The starting design is an antibody Fv modelled against an HTH cro/C1-type domain-containing protein from Vibrio, possibly one domain of the full protein. Structures and effects on binding are all computational predictions, not measurements.

Target sequence: MQPNNVNALPSSSDLTSSSTCQLINELRSKRNRINMSQEDLASFCDTSASHISKIENLRVVPRLDTFLRMCLALNVEVTILTR

Starting design: VH: EVQLQQSGPELVKPGASVKMSCKASGYTFTDHDMHWVKQKPGQGLEWIGYIFADSGKTKYNEKFKGKATLTSDKSSSTAYMELSSLTSEDSAVYYCARLQPNVYWGQGTLVTVSA VL: DIVMTQSPATLSVTPGDRVSLSCRASQSIRNLVHWYRQKSHESPRLLIKYASKLESGIPSRFSGSGSGSDFTLSINSVEPEDVGVYYCQNIYGYPTTFGSGTKLEIK

Numbering is sequential along each chain. Binder residues are labelled heavy or light, and all others belong to the target.

Heavy D31 and K57 form salt bridges with target R33 and E77, and heavy D33 hydrogen-bonds to N75. Heavy H32 and P101 rest against I34, heavy P101 and Q100 meet M36, and heavy Q100 also bonds to the A73 backbone. Light L32 and Y50 cover F44, the tyrosine also reaching S43. Light R30 and N31 bond to the backbones of F44 and S43, respectively, and light K53 pairs with D40.

## Step 1: CDR-H1 and CDR-H3

Heavy D33L + Q100K + P101S pushes predicted binding sharply downward. No reliable pose emerges. Leucine cannot keep the hydrogen bond to N75, while lysine and serine put polar groups where the parent sequence meets nonpolar I34 and M36. Any of these could be responsible.

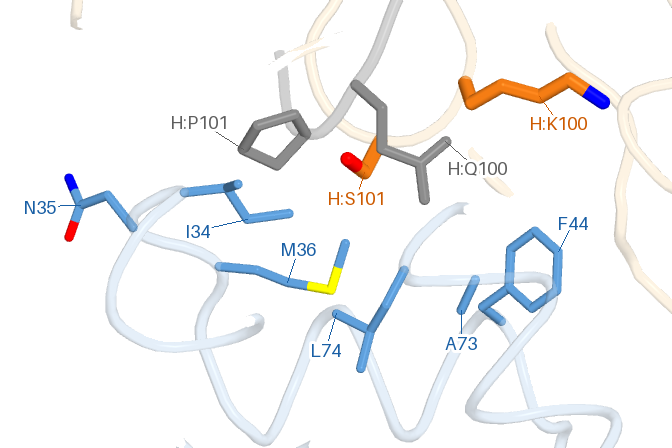
Heavy Q100K + P101S laid onto the earlier pose near target I34, M36 and A73, with old side chains gray, new ones orange and target residues blue. Here and below, any dashes link polar atoms that lie close in one sampled model; a bond that most other predictions lack is treated as absent in the text.

## Step 2: CDR-L3

Introduced into the binder, light G93D gives a predicted affinity that is severely compromised. The glycine has no steady target contact, and the variant cannot be placed with confidence, so contacts do not explain the loss.

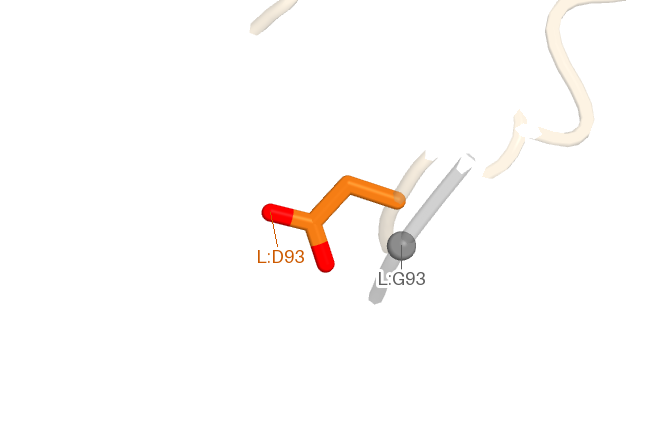
Light G93D, with no target residue close enough to be drawn.

## Step 3: CDR-L1 and CDR-L2

With light R30S + Y50D, the binder is predicted to be far looser than the parent sequence. Its pose is uncertain. Serine lacks the arginine's reach toward F44 and R69, and aspartate exchanges the ring against S43 and F44 for a negative charge near D40.

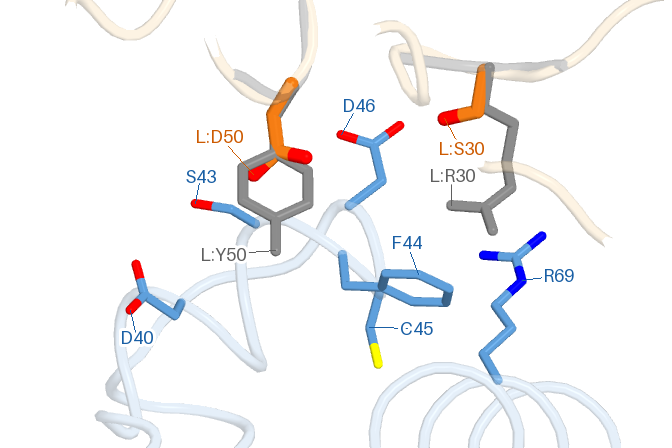
Light R30S + Y50D laid onto the earlier pose near target D40, S43, F44 and R69.

## Step 4: CDR-H1, CDR-L1 and light framework

Heavy H32M with light L32T + K49R moves computed binding downward. The replacements alter the partners of I34 and F44 and a lysine that grazes D40. Threonine offers F44 less nonpolar surface, but without a dependable pose or separate variants the cause remains open.

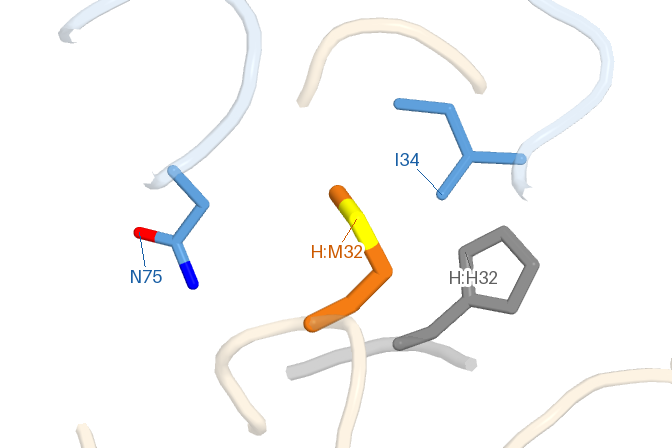
Heavy H32M near target I34 and N75.

## Step 5: CDR-L1

Light R30G alone compromises the predicted affinity. No convincing pose is found. Although the arginine lies near the like charge of R69, its contact there and its bond to the F44 backbone may outweigh that repulsion. Glycine could also make the loop more flexible.

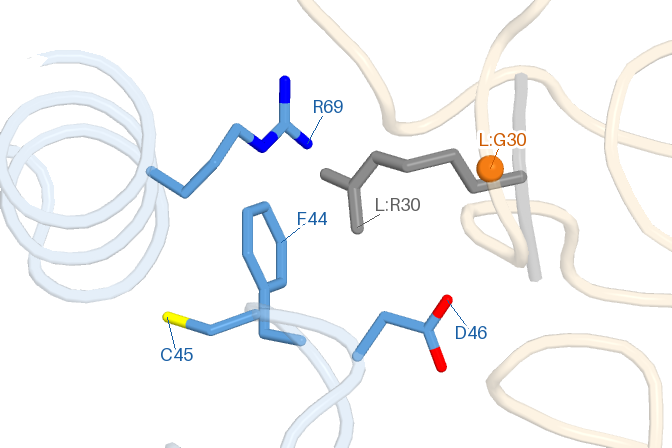
Light R30G near target F44, D46 and R69.

## Step 6: CDR-H1

The heavy D33K variant is predicted to bind about as tightly as the parent sequence. Lysine lies against N75 without the aspartate's hydrogen bond. Heavy D31 gains contacts with K30 and I34, while heavy Q100 leaves M36 and light R30 loses its hold on F44 and R69. A negative charge at heavy 33 thus appears dispensable, and the replacement is not retained.

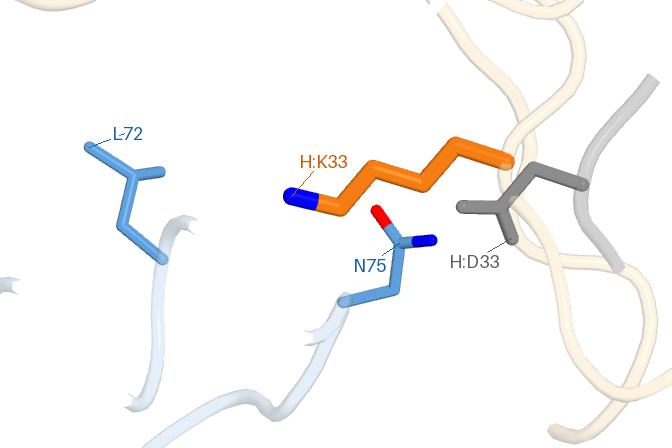
Heavy D33K near target L72 and N75.

## Step 7: CDR-L2

Light Y50R drives modelled binding steeply downward. The complex has no trustworthy pose. As with aspartate in step 3, a charged side chain displaces the ring, suggesting that S43 and F44 are better served by a broad aromatic surface than by either charge.

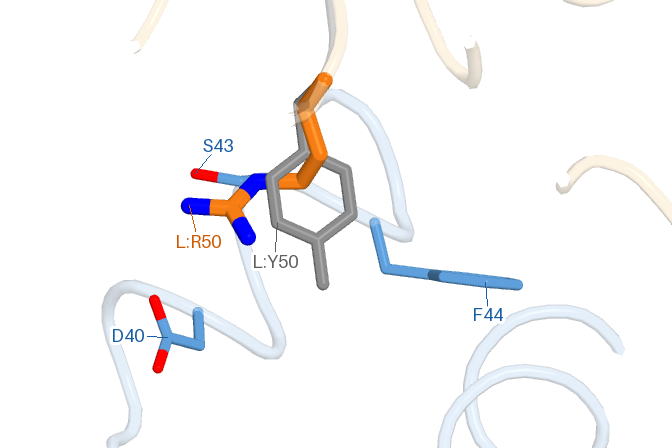
Light Y50R laid onto the earlier pose near target D40, S43 and F44.

## Step 8: CDR-L1 and CDR-L2

Light R30H + K53S leaves the predicted affinity greatly reduced. The binder's placement is unresolved. Histidine is shorter than arginine and mostly neutral, and serine cannot form the salt bridge to D40, so the pair removes positive charge facing an acidic stretch of the target.

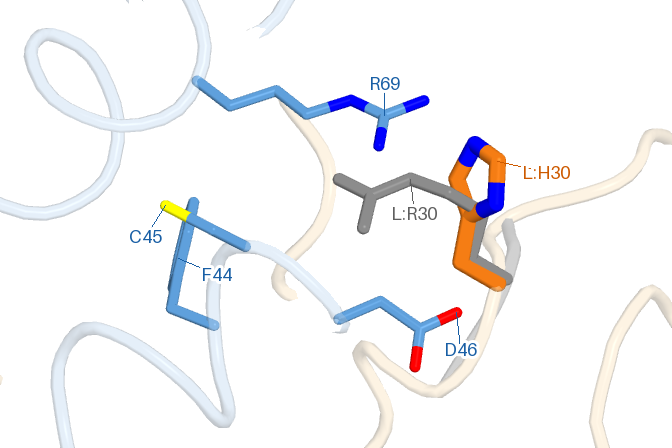
Light R30H laid onto the earlier pose near target F44, D46 and R69.

## Step 9: CDR-H1 and CDR-L1

Heavy D31E + D33Y with light L32Y yields a much looser predicted binder. Every replacement enlarges a contacting side chain, opposite R33, N75 and F44 respectively. Crowding is plausible, but no pose is firm enough to show it.

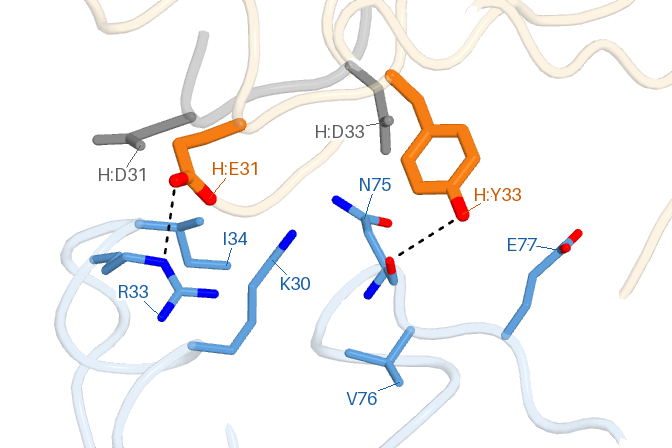
Heavy D31E + D33Y near target K30, R33, I34 and N75.

## Step 10: CDR-L1

Light N31K pushes predicted binding upward. The bond to the S43 backbone disappears, and lysine makes no steady contact of its own. Light R30 shifts from F44 and R69 toward acidic D46, the light Y92 backbone bonds to R69, and heavy D33 settles against N75, while heavy Q100 leaves M36. The benefit may therefore be indirect. This variant becomes the parent sequence.

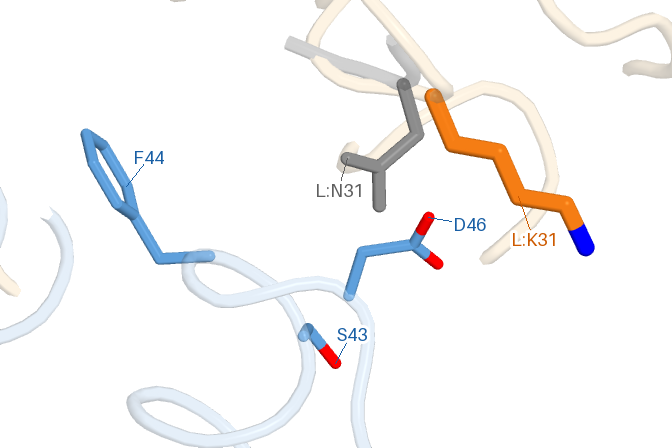
Light N31K near target S43, F44 and D46.

## Step 11: CDR-H3

Introduced into the binder, heavy Q100Y gives a predicted affinity that is essentially conserved. Tyrosine keeps the bond to the A73 backbone and lies against M36, F44 and A73. Heavy N102 gains a bond to the N35 backbone, and light R30 returns to F44 and R69. However, the heavy D31 salt bridge to R33 and some contact with N75 and E77 are lost, perhaps cancelling the gains. Glutamine stays.

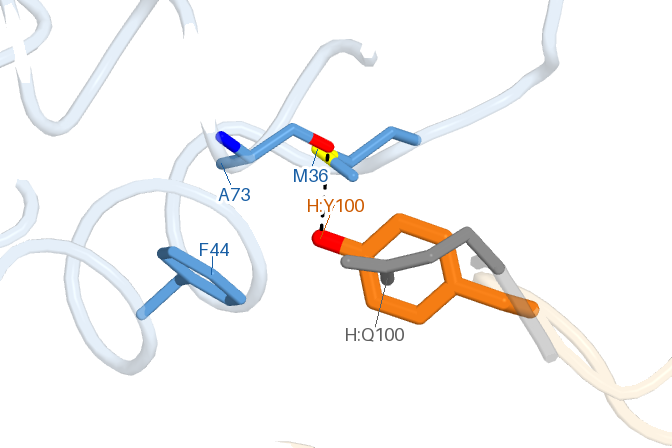
Heavy Q100Y near target M36, F44 and A73.

## Step 12: CDR-H1 and CDR-H2

With heavy D33T + F52L + D54Q, the binder is expected to be tighter than the parent sequence. Threonine stays against N75, though without the hydrogen bond in this model. Leucine brushes N75 and E77 where phenylalanine brushed K30, and heavy 54 has no steady contact before or after. Removing acidic groups may suit the approach to E77, but no replacement is isolated. All three are carried forward.

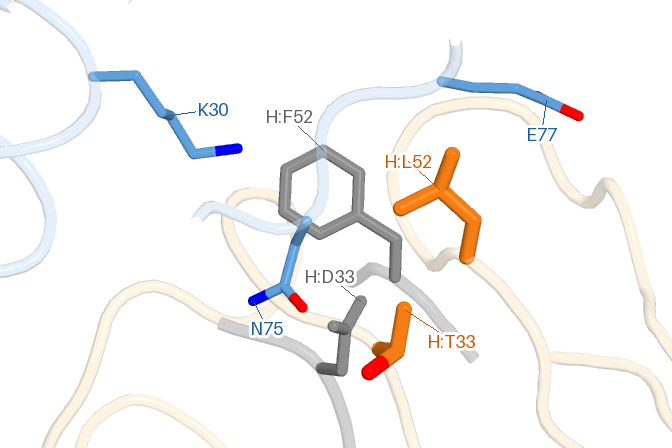
Heavy D33T + F52L near target K30, N75 and E77.

## Step 13: CDR-H2 and CDR-L3

Heavy K57S with light I91L + Y92V raises computed binding. The lysine, by now only glancing off E77, gives way to a serine that hydrogen-bonds to it, as heavy S55 now does too. Short hydroxyl side chains may fit this carboxylate better than a long, mobile one. Light L91 gains a backbone bond to R69, light V92 keeps one, and heavy D31 meets K30. The set is retained and shares the credit.

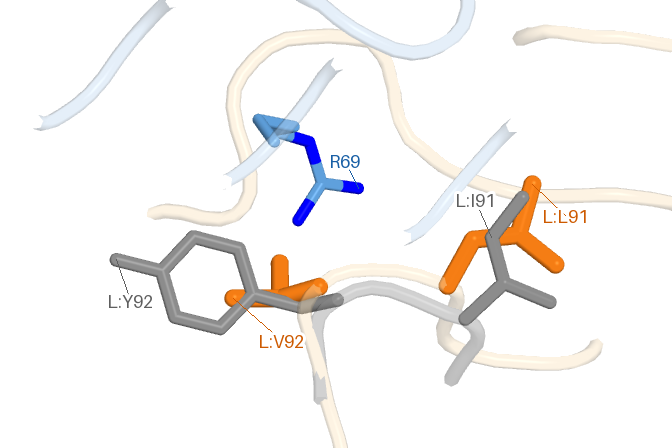
Light I91L + Y92V near target R69.

## Step 14: CDR-H1

Heavy H32R + T33S severely compromises the predicted affinity. Arginine stays against I34 and bonds to its backbone. Serine bonds to N75, as threonine does in the current parent sequence, and adds a backbone bond, but loses the close side-chain fit. A salt bridge from light K49 to D40 also disappears. The added hydrogen bonds apparently do not compensate, though the contacts hardly explain so large a drop.

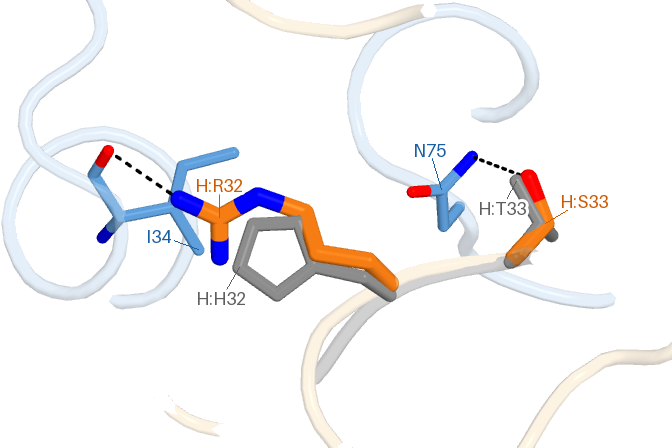
Heavy H32R + T33S near target I34 and N75.

## Step 15: CDR-L3

The light L91I + G93D variant is predicted to bind more tightly than the parent sequence. The restored isoleucine gives up the backbone bond to R69, and aspartate only skims L72. Light Y50 gains contact with D40, while heavy Q100 loses contact with F44. These shifts do not clearly explain the gain. Both replacements are kept, and the contrast with step 2 suggests that light G93D depends on its sequence background.

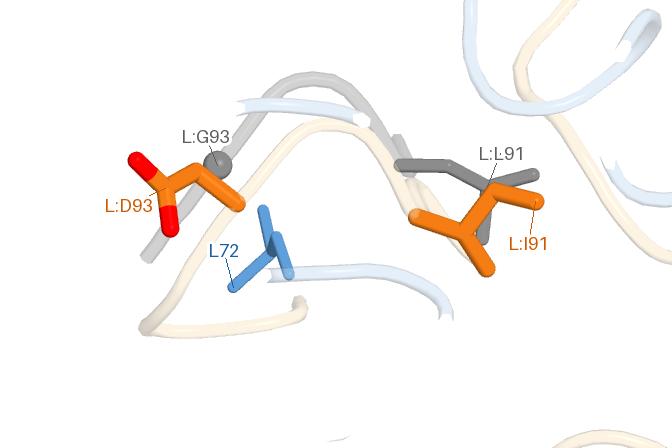
Light L91I + G93D near target L72.

## Step 16: CDR-L1

Light R30Q + L32F sends predicted binding far downward. Glutamine cannot keep the arginine's salt bridge to D46. Phenylalanine spreads from F44 onto C45, D46 and R69, and heavy Y50 gains a bond to E77, but heavy L52 and S55 lose E77 and heavy D31 loses K30. The missing charge or a binder displaced by the larger ring could be responsible.

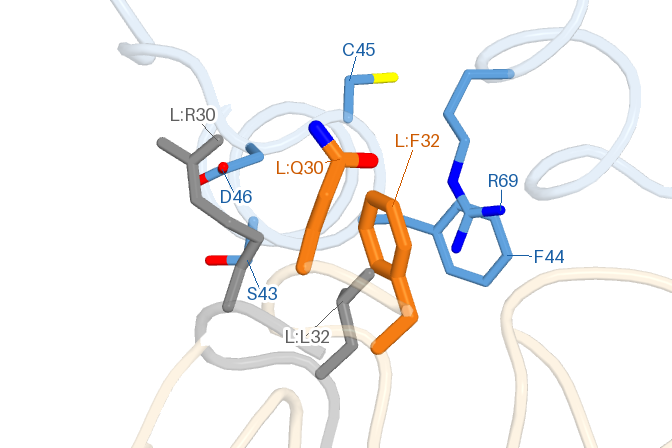
Light R30Q + L32F near target F44, C45, D46 and R69.

## Step 17: CDR-H3 and CDR-L3

Heavy P101M with light D93E gives a much poorer predicted affinity. Methionine keeps M36 but abandons I34 for D40 and F44, and glutamate loses the aspartate's faint contact with L72. Heavy L52 and S55 leave E77, and light Y50 leaves D40. Proline's compact ring may help position the loop, though its replacement is never evaluated alone.

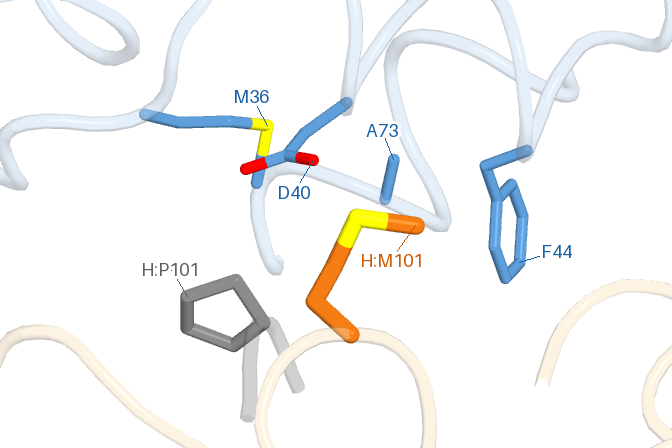
Heavy P101M near target M36, D40 and F44, with the old binder laid onto the new pose.

## Final design and target preferences

The best design comes from step 15 and carries heavy D33T + F52L + D54Q + K57S and light N31K + Y92V + G93D. It has a confidently modelled interface and is predicted to bind far better than the starting design.

Final design: VH: EVQLQQSGPELVKPGASVKMSCKASGYTFTDHTMHWVKQKPGQGLEWIGYILAQSGSTKYNEKFKGKATLTSDKSSSTAYMELSSLTSEDSAVYYCARLQPNVYWGQGTLVTVSA VL: DIVMTQSPATLSVTPGDRVSLSCRASQSIRKLVHWYRQKSHESPRLLIKYASKLESGIPSRFSGSGSGSDFTLSINSVEPEDVGVYYCQNIVDYPTTFGSGTKLEIK

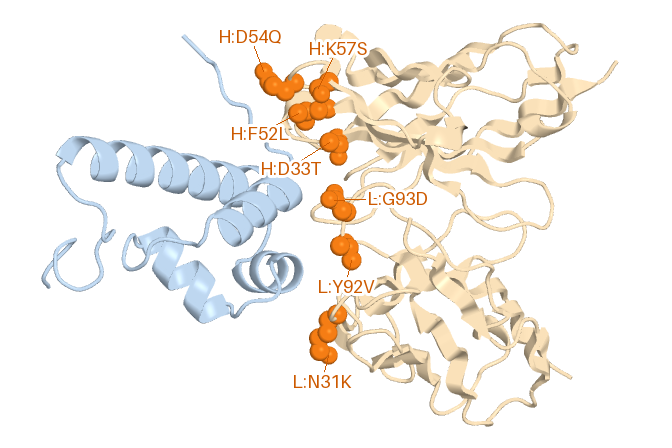
The final complex, with the target pale blue, the binder pale orange and side chains that differ from the start as orange spheres.

The predictions favor close-fitting side chains over the target's nonpolar patches: heavy H32 and P101 at I34 and M36, light L32 and aromatic Y50 at F44, and light Y94 at L72. They favor complementary charges around these, with heavy D31 opposite K30 and R33, and light R30, K49 and K53 paired with D46, D40 and E39, respectively. Small hydroxyl side chains suit the polar edge, with heavy T33 at N75 and heavy S55 and S57 at E77, flanked by heavy L52. R69 is held through the backbone of light V92.

The predictions most directly disfavor removing the light R30 side chain or exchanging light Y50 for a charged residue. Replacing heavy H32, heavy P101 or light L32 also accompanies losses, though only in combinations. Extra local contacts are not favored in themselves, particularly when they cost interactions elsewhere.